The target was cytidine deaminase from the Terrabacteria group: MTNLEHALLARKRAYAPYSKFLVGASIELKDGTHIYGANIENGSYGLSNCAERSALFSLLSQGYNKEDIISITIVGDTKNPISPCGACRQVMYELVPKNAKIYLSNLNGETKELTTSELLPYGFDLDEDSL

The starting nanobody, numbered sequentially along its chain, was: QVQLVETGGGLVQPGGSLRLSCAASGFFFDYVYMGWARQVPGKGLEWVSYISDDDTTKYQSSVKGRFTISRDNAKSTVYLQMNSLKPEDTAVYYCARLRLTDGGDPDDLEFVYWGQGTQVTVSS

The predicted pose of the binder on its target:
Amino acid sequence: MTNLEHALLARKRAYAPYSKFLVGASIELKDGTHIYGANIENGSYGLSNCAERSALFSLLSQGYNKEDIISITIVGDTKNPISPCGACRQVMYELVPKNAKIYLSNLNGETKELTTSELLPYGFDLDEDSL
Amino acid sequence: QVQLVETGGGLVQPGGSLRLSCAASGFFFDYVYMGWARQVPGKGLEWVSYISDDDTTKYQSSVKGRFTISRDNAKSTVYLQMNSLKPEDTAVYYCARLRLTDGGDPDDLEFVYWGQGTQVTVSS
């Protein structure tokens, strides 16, 4: 299965009763393991969780090593390749290795390939920037 | 490039049958809602039927029991079997890629893409 096919399967697991906007994410690890996430909405929208955060939080909570991430693929039904919100960009900036690839896709098969620094220029890094 | 190509329209007597086909390309067909809408002369565009990505079907009340929507994901094709046709079914039929909007109500369908249409005429 391709990375995009994994992300499409993950997208089917979304809980989005309010917007009906389904997003899937798949994290590829060095050993070929894939970790799925999908967006999980809440009636209080500030409590909603995006697909990429769902996948990343699950990866770490299951005991996988974030340094083993080689790519993350995110897919939604959008005109252009899906664009993560600012909060999700910051979470990926901290958790996704600098050399890992981020694939942003839509259901037409259009894909952008980025790194975390391209997705969030001048991102916040507590270990390097603040303290 | 998204393409939807309808075929199978034509002239048919009242009580007759037609099967419309819609060949789809340029998107991940298995993961989207597909459907049919029609343009009745002198009226606006109205939805006819849709089929979800998990094969759940819905029909406008005026066609329920007479029309059957189906999909073949291996061929990226959606079909509309139209039986017991009536003169009021005369319209241009459009295949569409659909998306449910807020609330999941069938009346809240969004037409994302549609084809050029195929004419169905029911006349003596």
């Amino acid at each position: 299965m391709t990375n995009l096919e994994h992300a499409l399967l993950a997208r089917k697991r979304a809980y989005a009763p309010y917007s009906k906007f389904l997003v899937g994410a798949s994290i590829e690890l060095k050993d070929g393991t894939h970790i799925y996430g999908a967006n999980i909405e809440n009636g209080s929208y500030g409590l909603s969780n995006c697909a990429e955060r769902s996948a990343l939080f699950s990866l770490l909570s299951q005991g996988y090593n974030k340094e083993d991430i080689i790519s993350i693929t995110i897919v939604g039904d959008t005109k252009n390749p899906i664009s993560p919100c600012g909060a999700c960009r910051q979470v990926m900036y901290e958790l996704v290795p600098k050399n890992a690839k981020i694939y942003l896709s839509n259901l037409n098969g259009e894909t952008k390939e980025l790194t975390t620094s391209e997705l969030l220029p001048y991102g916040f890094d507590l270990d390097e920037d603040s303290l | 490039q998204v393409q939807l190509v309808e075929t199978g329209g034509g002239l048919v007597q009242p009580g007759g049958s037609l099967r419309l086909s819609c060949a789809a390309s340029g998107f991940f067909f298995d993961y989207v809602y597909m459907g049919w809408a029609r343009q009745v002369p002198g009226k606006g565009l109205e939805w006819v039927s849709y089929i979800s990505d998990d094969d759940t079907t819905k029909y406008q009340s005026s066609v329920k029991g007479r029309f059957t929507i189906s999909r073949d994901n291996a061929k990226s094709t959606v079909y509309l079997q139209m039986n017991s046709l009536k003169p009021e079914d005369t319209a241009v039929y459009y295949c569409a890629r659909l998306r449910l909007t807020d609330g999941g109500d069938p009346d809240d369908l969004e037409f994302v893409y549609w084809g050029q249409g195929t004419q169905v005429t029911v006349s003596s």

Every structure and every verdict on binding here came from computation, not from experiment.

The first step was G26→N + F27→V in the binder's CDR1, where G26 grazed target N108 and F27 grazed target L107 and N108. The variant's predicted affinity, set against the start, came out behind. It had no reliable pose, leaving no contacts to explain the loss, and the start remained the incumbent.

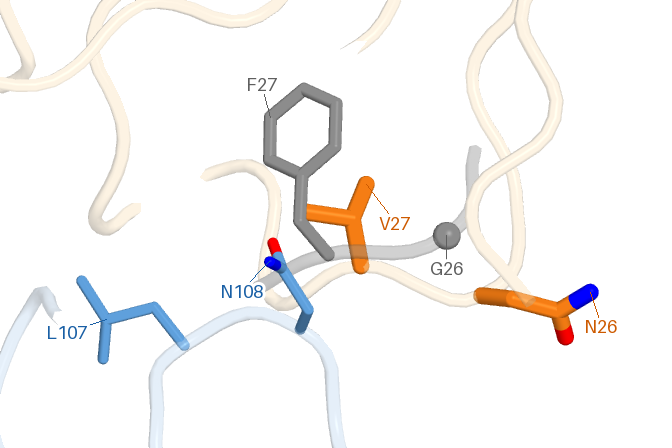
G26→N + F27→V beside target L107 and N108, with old side chains gray, new ones orange and target residues blue. These views use one predicted model apiece and draw its polar contacts as dashes; the description keeps to bonds found in a majority of the models.

Next came L100→Y in CDR3, where the leucine only just reached target K20. I read the prediction as a gain for binding, and this became the incumbent. The tyrosine settled against K20, probably because a flat ring offers the lysine's aliphatic stem more surface. The gain came even though binder R99 lost its salt bridge to target D77.

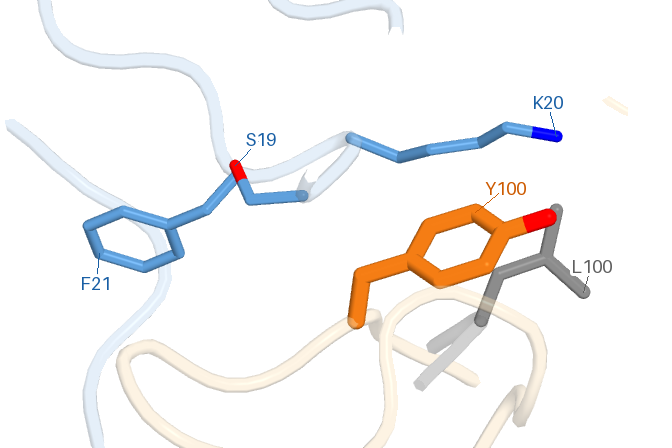
L100→Y near target S19, K20 and F21, with the old binder laid onto the new pose.

Y100→W + Y113→F changed that ring on target K20 and a CDR3 tyrosine that hydrogen-bonded to target N108. For this target the pair was computed to be unfavorable. W100 still lay against K20, while F113, lacking the hydroxyl, merely brushed N108. I suspected the missing hydrogen bond, though the bulkier tryptophan may have contributed.

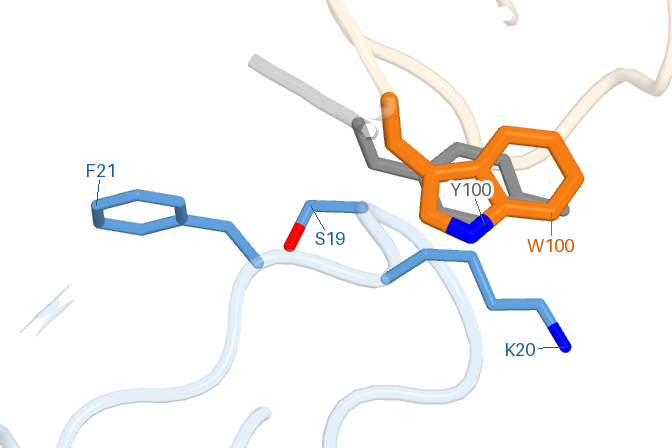
Y100→W beside target S19, K20 and F21.

In F28→M + D102→M, the CDR1 phenylalanine had nestled among target L4, L8, L107 and G109, and the CDR3 aspartate had rested on target F21. Modelled affinity fell far behind the incumbent's. M28 kept a backbone hydrogen bond to target L107 but packed against that residue alone, and M102 found no lasting partner. A new salt bridge from binder D107 to target K20 apparently could not make up for the lost packing.

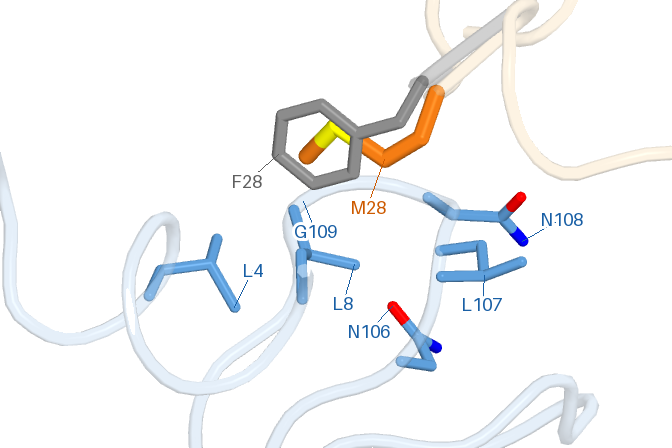
F28→M among target L4, L8, L107 and G109.

D30→E + T56→E altered a residue each in CDR1 and CDR2, neither in steady contact with the target. To my eye this was a predicted gain, and both replacements were carried forward. Neither glutamate made a steady contact either, so the interface offered no explanation.

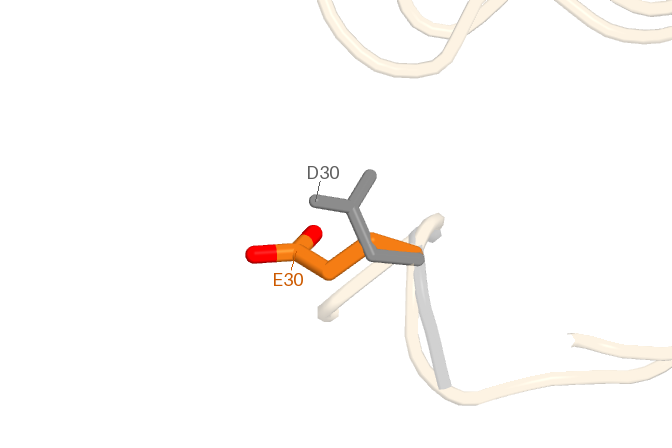
D30→E, with no target residue near enough to draw.

F27→N + R97→E combined the lightly engaged CDR1 phenylalanine with a CDR3 arginine that salt-bridged target D77 and hydrogen-bonded to target N108. The prediction was strongly unfavorable. No dependable pose emerged, but a carboxylate facing D77 would plausibly turn attraction into repulsion. The share owed to F27→N could not be separated.

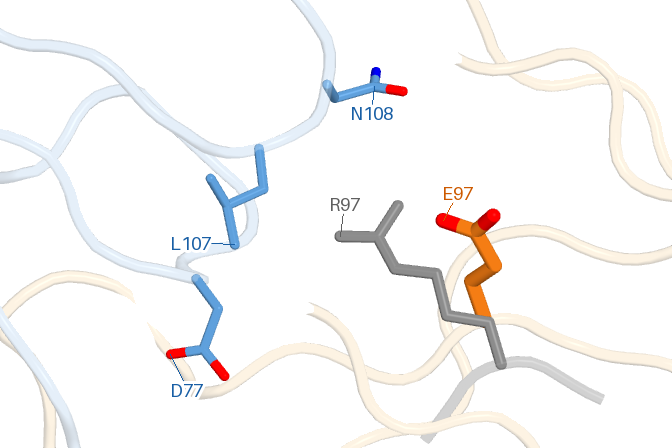
R97→E beside target D77, L107 and N108.

R97→Y + D102→L replaced the same arginine, along with the aspartate on target F21. Against the incumbent, expected affinity came out behind. Y97 packed against target D77 and hydrogen-bonded to it, L102 stayed on F21, and binder R99 regained its salt bridge to D77. A neutral tyrosine probably stood in only partly for the arginine's charge and its bond to target N108, although the leucine may also have cost something.

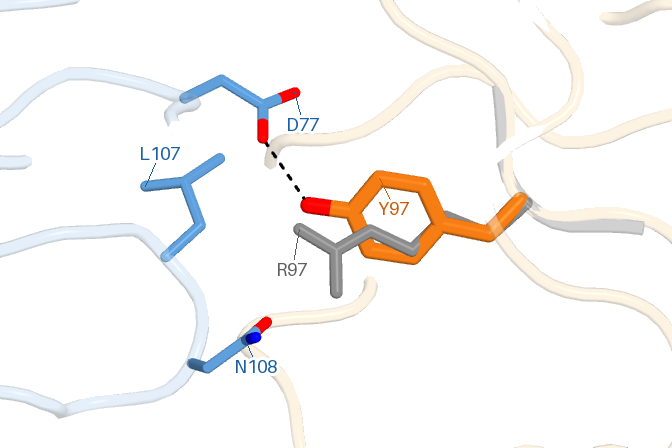
R97→Y beside target D77, L107 and N108.

R99→S shortened a CDR3 side chain that lay along target D77 and T78. As I saw it, this was a non-event for predicted binding, and the incumbent kept its arginine. The serine hydrogen-bonded to D77, perhaps a fair trade for the lost packing, which suggested that positive charge was dispensable here.

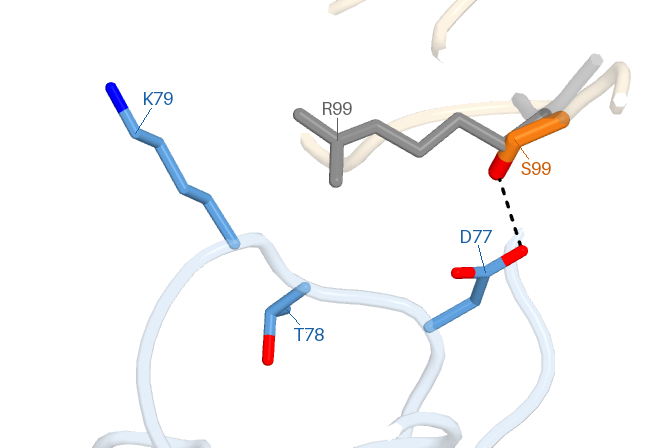
R99→S beside target D77, T78 and K79.

D105→G + F111→W changed two CDR3 residues with no persistent hold on the target. The computed verdict was favorable, and the variant became the incumbent. G105 lightly touched target Y18 and S19, W111 made no steady contact, and binder F27 now packed against target N108. Glycine may have let the loop settle closer, but this step could not assign the credit.

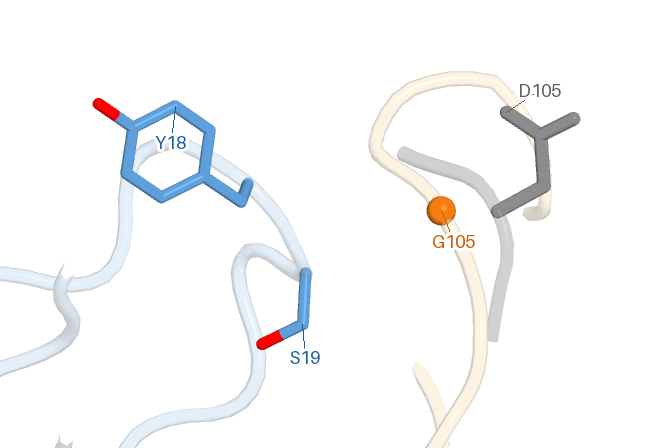
D105→G near target Y18 and S19.

F28→D + P106→Y removed the ring from the target's L4, L8, L107 and G109 patch, and a CDR3 proline from target Y18 and K20. Predicted affinity trailed the incumbent's by a wide margin. D28 retained only its packing and backbone bond with target L107, and Y106 just skimmed Y18. A short, charged side chain is a poor match for leucines, and losing the rigid proline may have added to the damage.

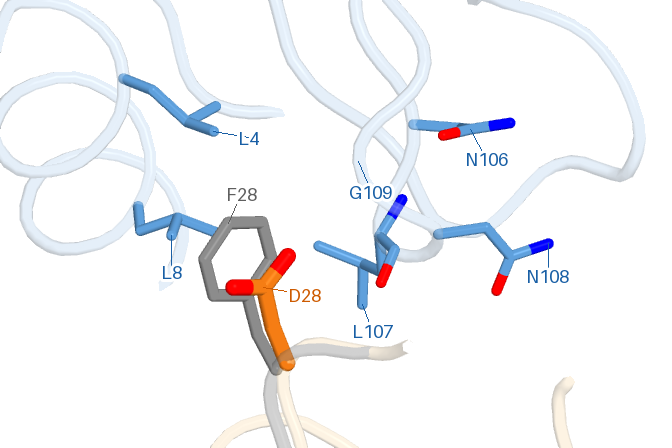
F28→D among target L4, L8, L107 and G109.

R99→D reversed the charge of a residue that by then ran along target D77, T78 and K79. I took the prediction as a large loss for binding. The variant could not be placed reliably. Since serine had been tolerated, the likely trouble was an acid next to D77, more than the absence of arginine.

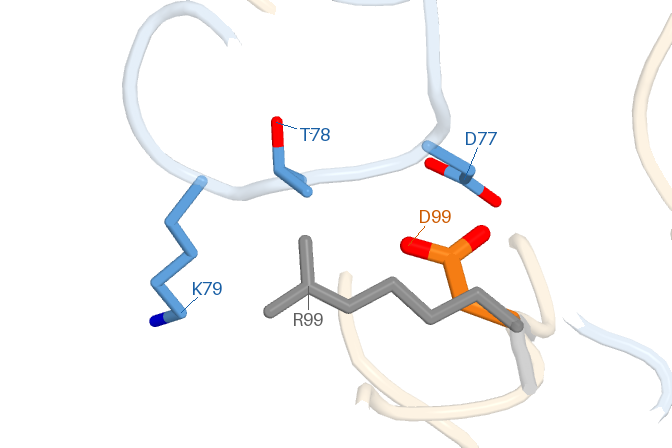
R99→D beside target D77, T78 and K79.

R97→L, on its own, replaced the arginine that bonded to target D77 and N108. In the model this was highly unfavorable. There was no trustworthy pose, but leucine can make neither polar interaction, and I inferred that losing them was costly even without introducing a repelling charge.

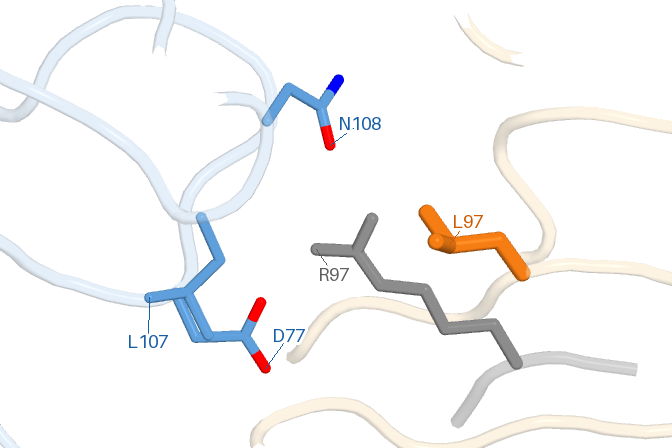
R97→L beside target D77, L107 and N108.

V32→F enlarged a CDR1 residue in glancing contact with target D77 and L107. Its computed affinity came out far behind the incumbent's. No convincing pose was found, so I could only guess that the ring crowded the area where binder F28 and R97 engaged those same residues.

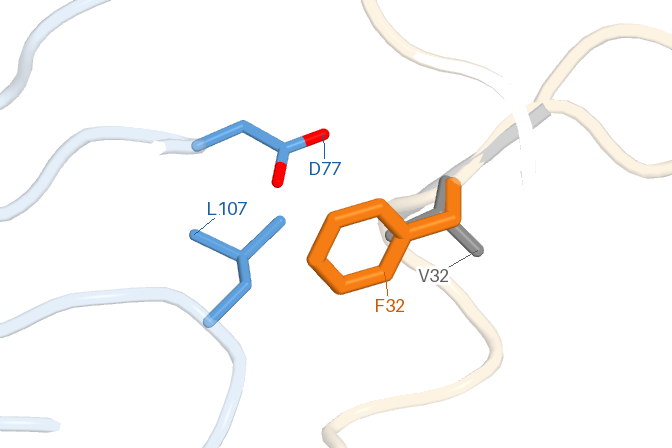
V32→F near target D77 and L107, with the variant laid onto the earlier design's pose.

F28→L + R99→K made conservative replacements at the target's leucine patch and its D77 to K79 stretch. My reading of the model was a loss for binding. L28 held target L8 and L107, backbone bond included, but let go of L4 and G109, while K99 packed only against target D77. Both covered less surface, which probably explained the decline.

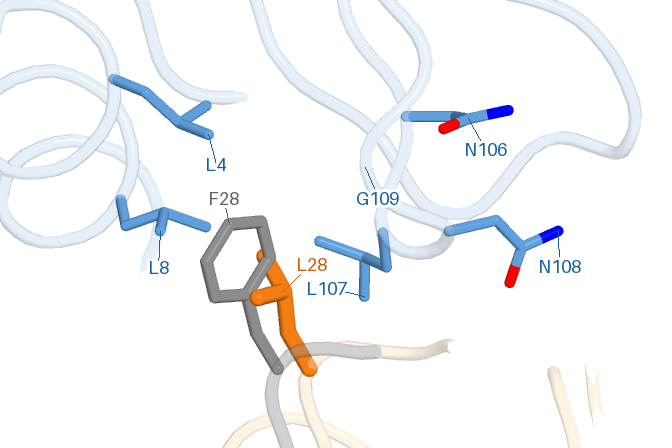
F28→L among target L4, L8, L107 and G109.

Y100→L put the original leucine back in place of the ring on target K20. The predicted effect was strongly unfavorable. Leucine still packed against K20, so the contacts alone did not explain the size of the drop, but the result agreed with the earlier preference for tyrosine.

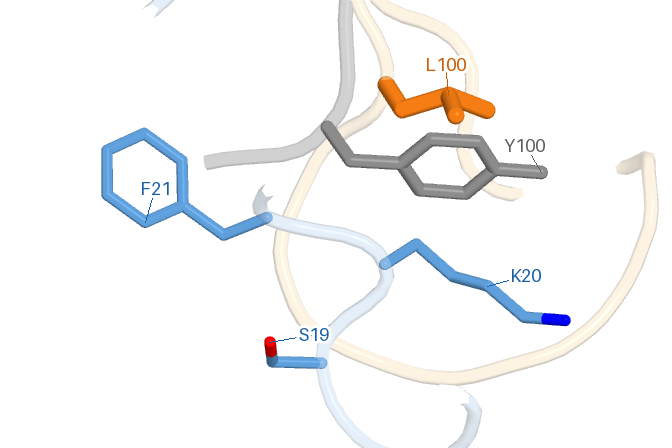
Y100→L beside target S19, K20 and F21.

D102→P + G105→D changed the aspartate on target F21 and the glycine skimming target Y18 and S19. Modelled affinity came out behind the incumbent's. P102 stayed against F21, while the restored D105 had no steady contact. Adding a proline and removing a glycine may each have restricted the loop's fit.

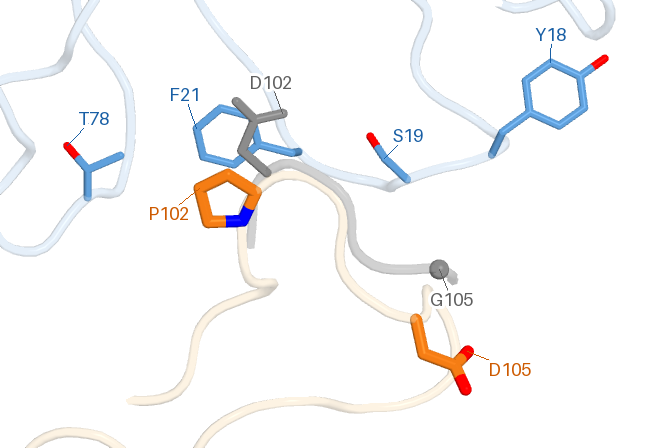
D102→P + G105→D near target Y18, S19, F21 and T78.

G26→L + R97→P replaced the glycine at the edge of target N108 and the arginine bonded to target D77 and N108. I saw a large predicted loss. No reliable pose remained. Proline can supply neither of the arginine's bonds and may distort the backbone, though G26→L could have shared the blame.

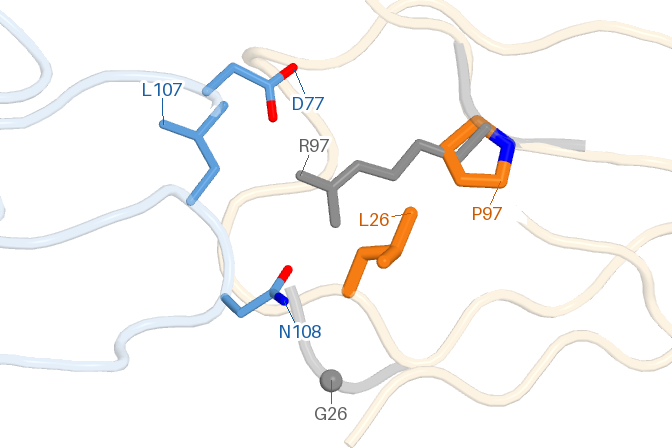
G26→L + R97→P near target D77, L107 and N108, with the variant laid onto the earlier design's pose.

The best design overall carried D30→E + T56→E + L100→Y + D105→G + F111→W. Its interface was modelled with confidence, and it was predicted to bind far better than the start.

Its sequence was: QVQLVETGGGLVQPGGSLRLSCAASGFFFEYVYMGWARQVPGKGLEWVSYISDDDETKYQSSVKGRFTISRDNAKSTVYLQMNSLKPEDTAVYYCARLRYTDGGGPDDLEWVYWGQGTQVTVSS

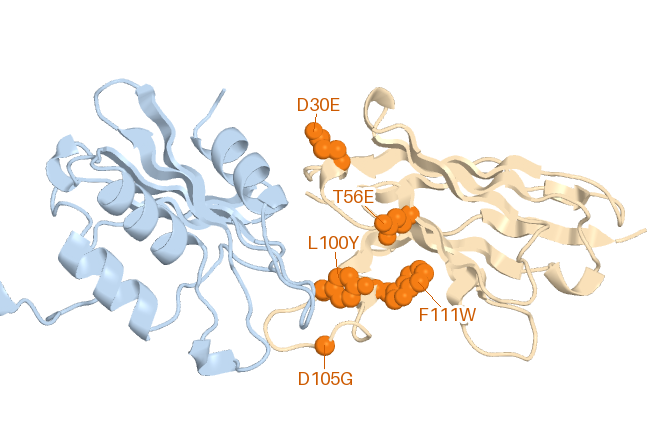
The whole final complex, with the target pale blue, the binder pale orange and side chains that differ from the start as orange spheres.

Taken together, the predictions favored a binder that engaged three areas of the target. On the hydrophobic patch of target L4, L8, L107 and G109, they favored phenylalanine at binder position 28. Methionine, aspartate and leucine all covered less of it, though each was tried alongside another replacement. Binder Y31, never varied, lay nearby on target L8 and K12.

At target D77 and N108, they favored arginine at binder position 97, able to make both a salt bridge and a hydrogen bond, with support on N108 from the binder's Y113 hydroxyl and F27 ring. On the target loop from Y18 to F21, they favored tyrosine at binder position 100 against target K20, with binder D102 and P106 packing alongside and possibly a flexible glycine at 105. Binder position 99 accepted arginine or serine, while E30, E56 and W111 arrived in paired gains with no steady contact of their own.

The changes to avoid in the binder, on these predictions, were removing R97, placing an acid at 99, putting a bulky ring at 32, and giving up the aromatic side chains at 100 and probably 28.